Scientist: The target is a putative two-component response regulator protein from Ahrensia sp. R2A130.

Target sequence: MVIPEIHYLDDSDDEAFISKLLLERQQVSVRLKHHVTYASLKAAMKKRDADQPMVILVDLNMPGINGNEALKLIDKEFGDARLIAGMCSGSDDPADRQNAFKAGAHFFVNKPLDKQCLAAICGVIDQLHITENDAATQLVWAA

Starting minibinder sequence: QRREIIVLVRFRGRSLRVPAEEALYLRSNKRRAREFLARYGYEPTDEEVREFGEEAARLAIRAVREAEREARQ

The predicted pose of the binder on its target:
Amino acid sequence: MVIPEIHYLDDSDDEAFISKLLLERQQVSVRLKHHVTYASLKAAMKKRDADQPMVILVDLNMPGINGNEALKLIDKEFGDARLIAGMCSGSDDPADRQNAFKAGAHFFVNKPLDKQCLAAICGVIDQLHITENDAATQLVWAA
Amino acid sequence: QRREIIVLVRFRGRSLRVPAEEALYLRSNKRRAREFLARYGYEPTDEEVREFGEEAARLAIRAVREAEREARQ
């Protein structure tokens, strides 16, 4: 079993802070990396160890490149079995959900990123699990 | 085990008591922010919902960070 890296692409520093605080208060241990730009995320994906699982969450509404465009680029340039990408959005519009899946999303969850979001992702991605022990709740990748 | 942190958020000239953990959700979850205000009988505009949610989350971030810093001392 391996601890995946979570890469959260969102142009809002406040959203990243909110998610970090919520996960800490919910006692969920995650390796969370925040990217304000697609370029930063792309650099991380390029430097990725092929054996390191990466879970990417993308915000829908960003200046410059929107989340659907980002998902298409990720799928085109970096598709492999250990890289899972999906949408993390504040939208409750069913069309936004449908469009995200057409763009290549493996999941769609609502902001802010919290324990419930991680549990929902684990429900649709067979390799991801939440384990609990005396120390913490932990996200793990099990091939 | 921990007492709830409460932030006081201004809305239409009043201070509303918002638990910090709920407030952290209100920036991005406009439905929750609207529902929170509806419990007080308000029918807010979309702009008011956005402004309330942003302020609530900002105050909650500050309050939680301060509480965590104090706990580490």

Colleague: All the structures and binding effects we discuss are computed predictions, not measurements.

Scientist: What does R31K/I61F do to the starting binder, our template?

Colleague: It is a large predicted loss. In the template, Arg31 on helix 2 forms a salt bridge with the target's Asp92, and Ile61 on helix 3 rests against the target's Ile18. The mutant cannot be placed reliably on the target. A shorter cation or a bulkier ring could be responsible, but this design cannot separate them.

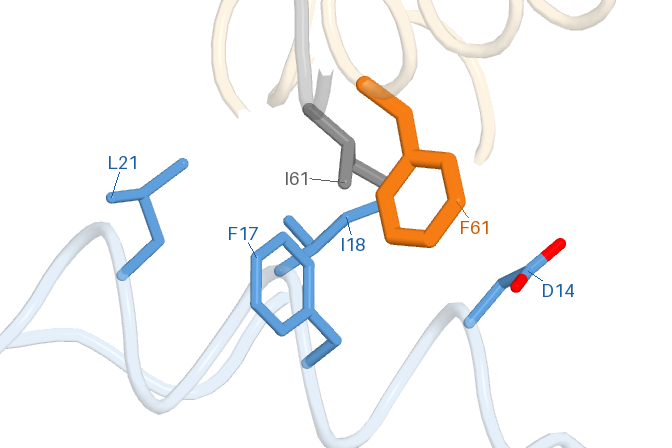
I61F near target Asp14, Phe17, Ile18 and Leu21, with the old side chain gray, the new one orange and target residues blue. These views use one predicted model apiece and draw its polar contacts as dashes; the description keeps to bonds found in a majority of the models.

Scientist: What about E68N, on helix 3?

Colleague: It is computed to be about neutral. The binder's Glu68 sits near the target's Glu24, another negative charge. Asparagine removes that pairing but only grazes target Leu21 and Glu24, so the repulsion seems to cost little. The template stays.

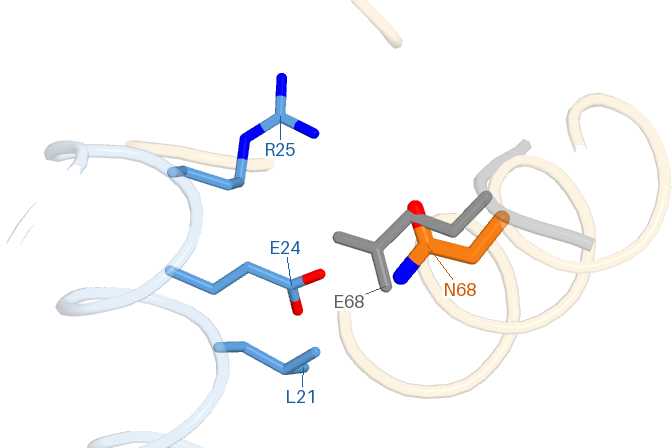
E68N with target Leu21, Glu24 and Arg25.

Scientist: And the longer amide, E68Q?

Colleague: The predicted stability is essentially unchanged. Glutamine reaches far enough to hydrogen-bond with the target's Glu24, but that bond brings no clear benefit here, and the template keeps Glu68.

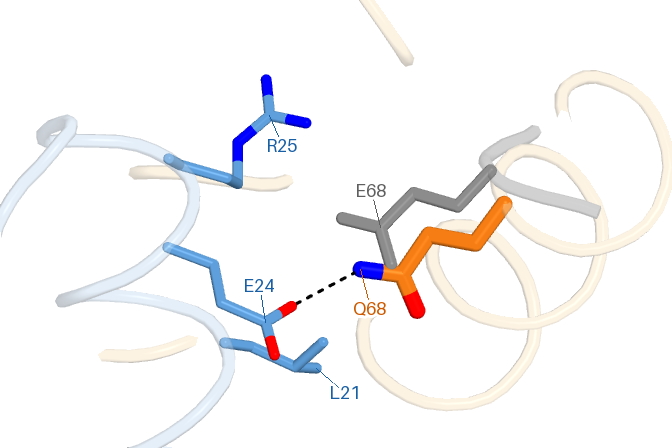
E68Q with target Leu21, Glu24 and Arg25.

Scientist: How does E21Y fare, on helix 1?

Colleague: It is predicted to stabilize the complex. The binder's Glu21 makes a salt bridge with the target's Arg25, whereas tyrosine lies against that arginine. An aromatic face can suit arginine's flat, charged end, perhaps better than an exposed ion pair competing with water. The binder's Arg2 also comes near Arg25, yet the gain survives those like charges. This becomes the template.

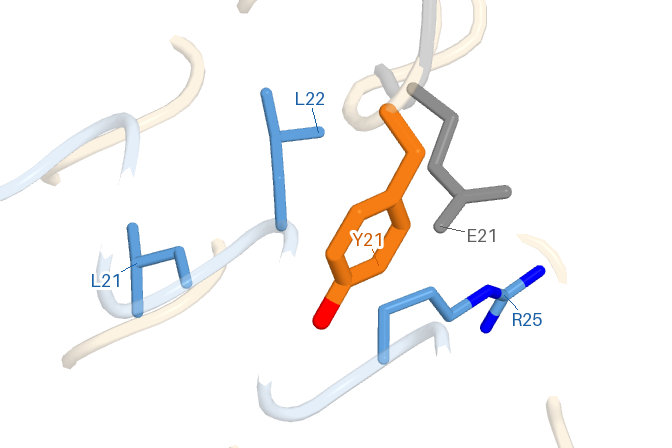
E21Y with target Leu21, Leu22 and Arg25.

Scientist: What happens with L24F/R27A, both on helix 1?

Colleague: The pair is computed to be unfavorable. Phenylalanine touches the same target residues as the binder's Leu24: Ile18, Leu21 and Leu22. Alanine gives up Arg27's hydrogen bond to target Ser12, its salt bridge to Glu15 and its packing on Ile18. The binder's Arg2 also moves away from target Arg25. Losing Arg27's contacts is a plausible cause, but the ring may fit poorly too. Neither mutation is kept.

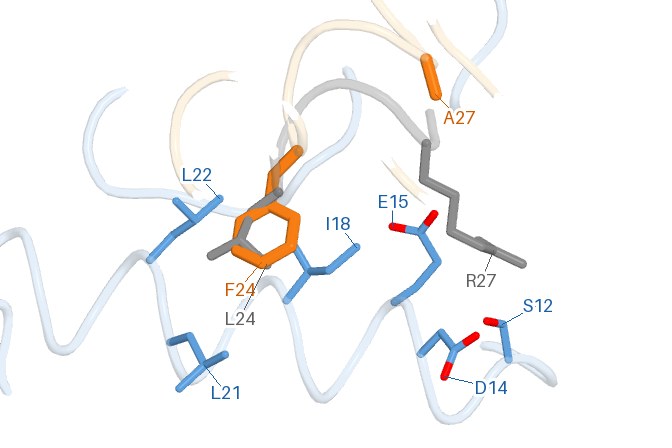
L24F/R27A with target Ser12, Asp14, Glu15, Ile18, Leu21 and Leu22.

Scientist: And E68Q/R72A, on helix 3?

Colleague: That is a predicted gain, and both mutations enter the template. Gln68 again replaces a like-charge pairing with a hydrogen bond to the target's Glu24. Neither arginine nor alanine at binder position 72 makes a lasting target contact. E68Q alone was neutral, but that was before Tyr21 arrived, so neither mutation can take sole credit.

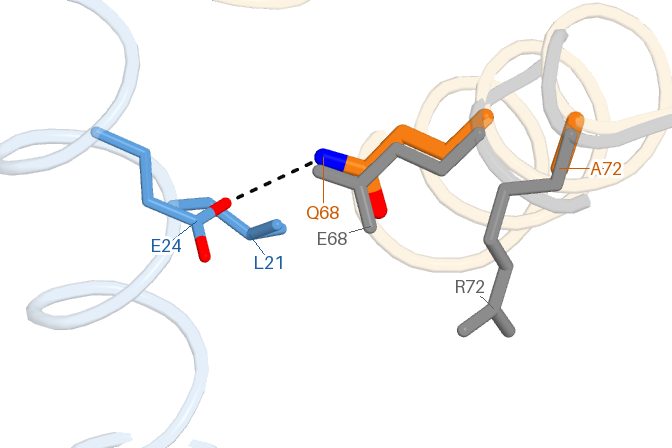
E68Q/R72A with target Leu21 and Glu24.

Scientist: What if Y21E restores the original glutamate?

Colleague: It is predicted to destabilize the complex strongly. Glutamate still lies against the target's Arg25 and regains the salt bridge, which apparently cannot replace tyrosine's broad ring. Tyr21 stays.

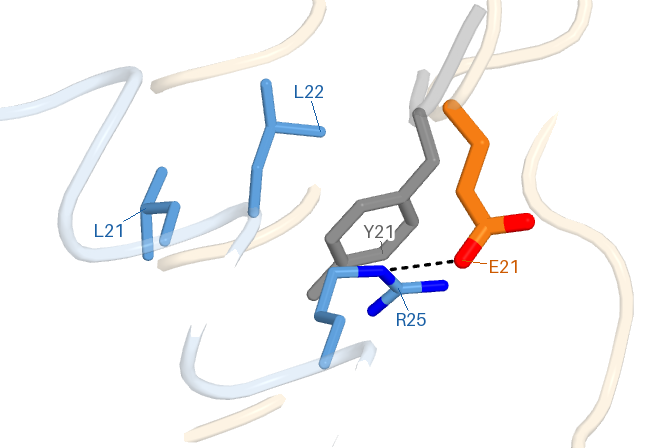
Y21E with target Leu21, Leu22 and Arg25.

Scientist: How about L24R/A57V?

Colleague: A large predicted loss, with no dependable binding arrangement. The binder's Leu24 normally sits on a hydrophobic patch of the target, while Ala57 on helix 3 just brushes target Ile18. Burying a charge on that patch is probably costly, though valine could also crowd the interface. The template is unchanged.

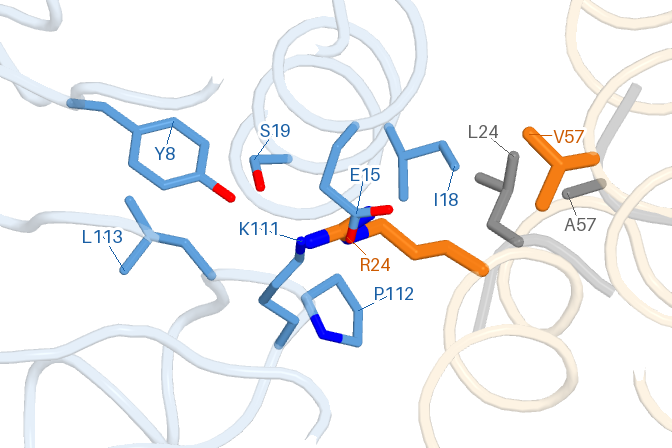
L24R/A57V laid onto the earlier design's pose, with target residues including Glu15, Ile18, Lys111 and Pro112.

Scientist: What does Y21N give?

Colleague: It is computed to be highly unfavorable. Asparagine swaps tyrosine's packing on the target's Arg25 for a hydrogen bond. The binder's Arg27 also leaves target Ile18, and its Gln68 loses the bond to target Glu24. As with glutamate, a polar link seems a poor substitute for the ring, so we keep tyrosine.

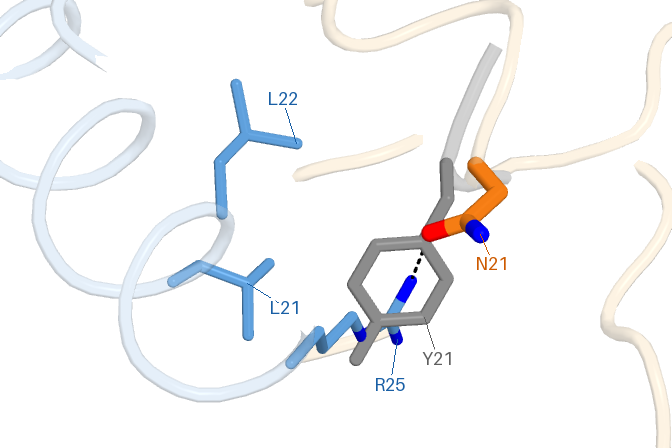
Y21N with target Leu21, Leu22 and Arg25.

Scientist: And L24Y?

Colleague: It is predicted to destabilize the complex greatly. Of leucine's three target partners, tyrosine keeps only Ile18, and the binder shifts. On helix 3, Val64 and Gln68 gain contact with target Phe17, and Arg65 pairs with target Asp14. On helix 1, Arg27 loses target Ser12 and Ile18, and Ser28 loses its hydrogen bond to target Glu15. The larger, hydroxyl-bearing ring probably fits the patch poorly, and Leu24 stays.

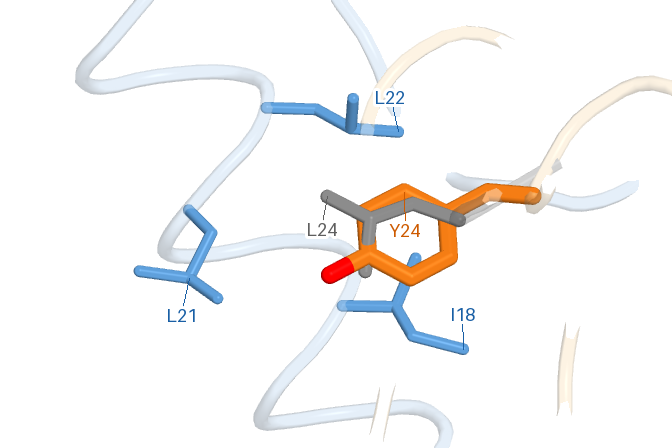
L24Y with target Ile18, Leu21 and Leu22.

Scientist: What about S28Q, also on helix 1?

Colleague: The predicted loss is large. The binder's Ser28 hydrogen-bonds to the target's Glu15 and touches Lys111. Glutamine touches both but lacks the bond, and neighboring Arg27 loses its own bond to target Ser12. A longer side chain likely disturbs this compact polar network. Serine is retained.

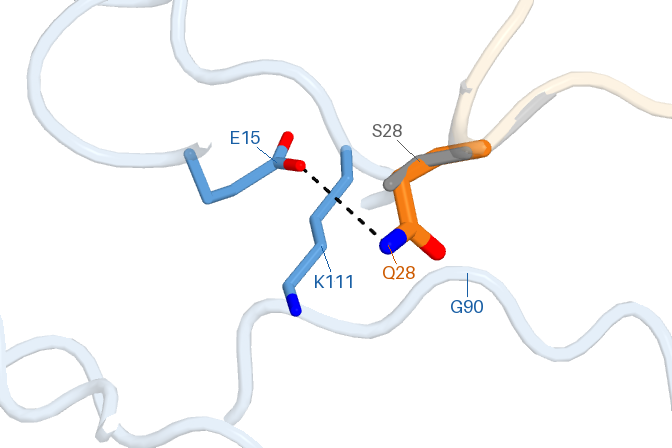
S28Q with target Glu15, Gly90 and Lys111.

Scientist: How does the smaller side chain of L24V do?

Colleague: It is computed to be strongly unfavorable. Valine keeps the target's Ile18 and Leu22 but misses Leu21, presumably for lack of reach. The binder's Arg27 loses target Ile18, and Gln68 loses its bond to target Glu24. New contacts from Val64 to target Phe17 and Arg65 to target Asp14 do not compensate, so leucine remains.

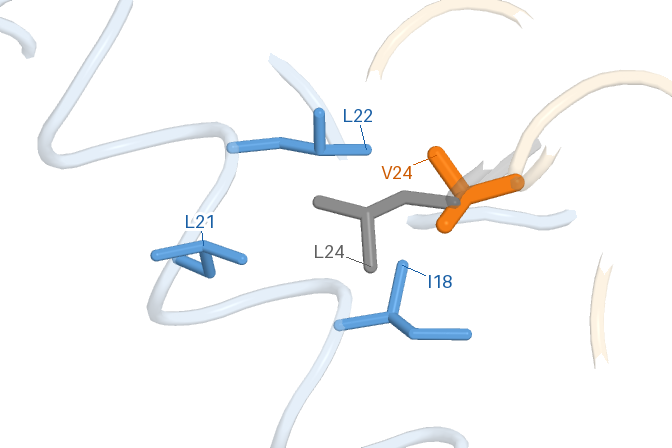
L24V with target Ile18, Leu21 and Leu22.

Scientist: And L26Y, on helix 1?

Colleague: It is predicted to stabilize the complex, and it joins the template. Neither leucine nor tyrosine here makes steady contact with the target, so the contacts do not explain the gain. An effect on the binder's own fold is possible, but that is a guess.

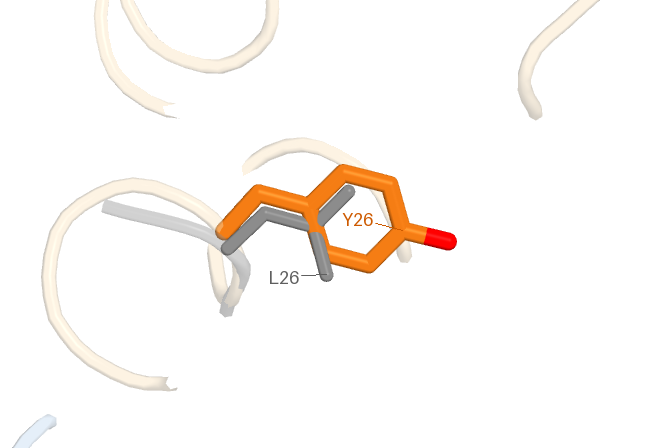
L26Y, with no target residue close enough to draw.

Scientist: What about L24I, which preserves size and hydrophobicity?

Colleague: It brings a large predicted loss. Like valine, isoleucine holds the target's Ile18 and Leu22 but loses Leu21. Helix 3 gains contacts with target Phe17 and Asp14, while binder Arg27 and Ser28 lose their hydrogen bonds and Arg27 leaves Ile18. Shape appears to matter: leucine branches farther from the backbone, which may let it span the patch. The template keeps it.

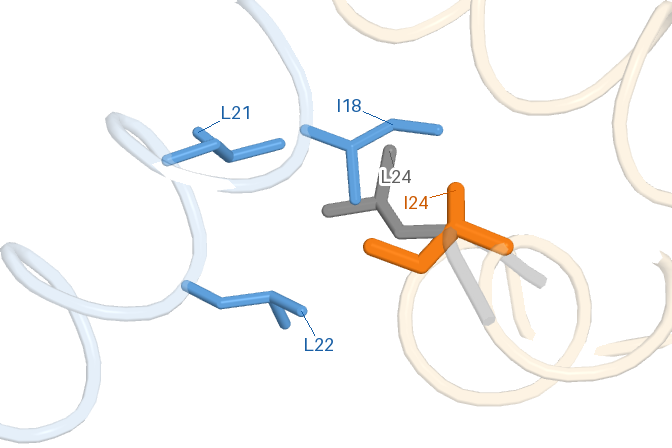
L24I with target Ile18, Leu21 and Leu22.

Scientist: How does R27K compare?

Colleague: It is computed to make little difference. The binder's Arg27 hydrogen-bonds to target Ser12, forms a salt bridge with Glu15, and lies against Asp14 and Ile18. Lysine lacks both polar links but packs along Asp14, Glu15 and Ile18. A long, positive side chain beside these acids may be enough. The template retains arginine.

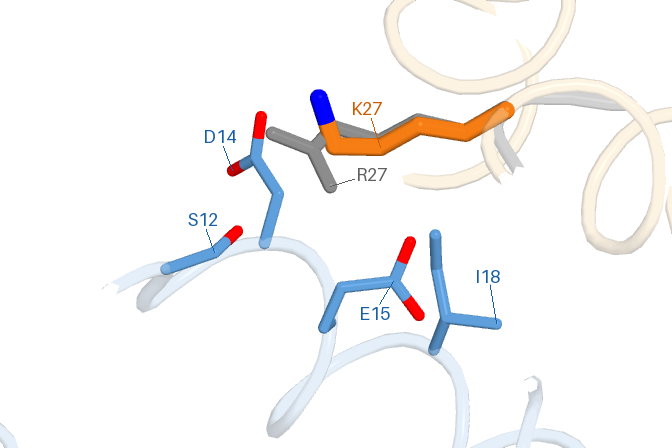
R27K with target Ser12, Asp14, Glu15 and Ile18.

Scientist: And Y21E, now that Tyr26 is present?

Colleague: Once more it is predicted to destabilize the complex markedly. Glutamate touches the target's Arg25 and forms the salt bridge, yet the ring is still preferred, and Tyr21 stays.

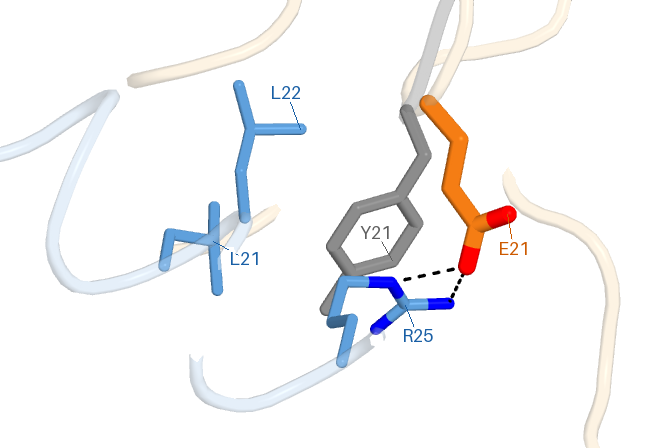
Y21E with target Leu21, Leu22 and Arg25.

Scientist: Which design is best overall?

Colleague: The template carrying E21Y/L26Y/E68Q/R72A. It is a large predicted gain over the start, and its interface is modelled with confidence.

Final sequence: QRREIIVLVRFRGRSLRVPAYEALYYRSNKRRAREFLARYGYEPTDEEVREFGEEAARLAIRAVREAQREAAQ

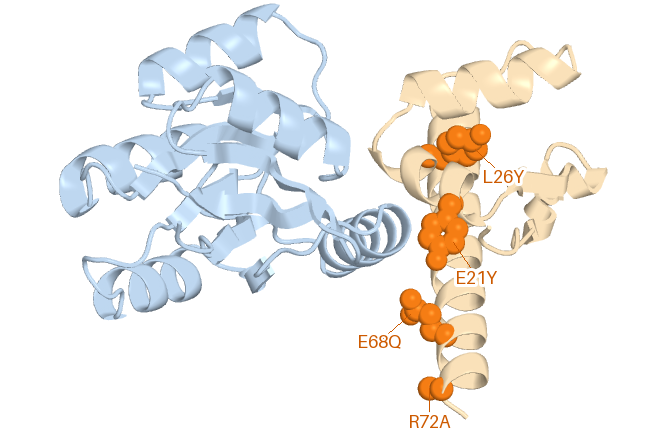
The whole final complex, with the target pale blue, the binder pale orange and side chains that differ from the start as orange spheres.

Scientist: What does this target want from a binder?

Colleague: On helix 1, the predictions favor leucine at 24, spanning target Ile18, Leu21 and Leu22, and an aromatic tyrosine at 21 against target Arg25. They favor a small serine at 28, bonded to target Glu15, and a long cation at 27, either arginine or lysine. The binder's Tyr25, never varied, packs on target Leu22, Pro112 and Asp114 and hydrogen-bonds to Gln26 and Asp114.

On helix 3, Ile61, Val64 and Arg65 cover target Asp14, Phe17, Ile18 and Leu21, although none was varied alone. Gln68, bonded to target Glu24, is favored together with Ala72, and Tyr26 is favored without any steady target contact.

The predictions argue against glutamate or asparagine at binder position 21, glutamine at 28, and valine, isoleucine or tyrosine at 24. They also disfavor the pairs R31K/I61F, L24F/R27A and L24R/A57V. Here they seem to reward a close-fitting shape more than an added salt bridge or hydrogen bond.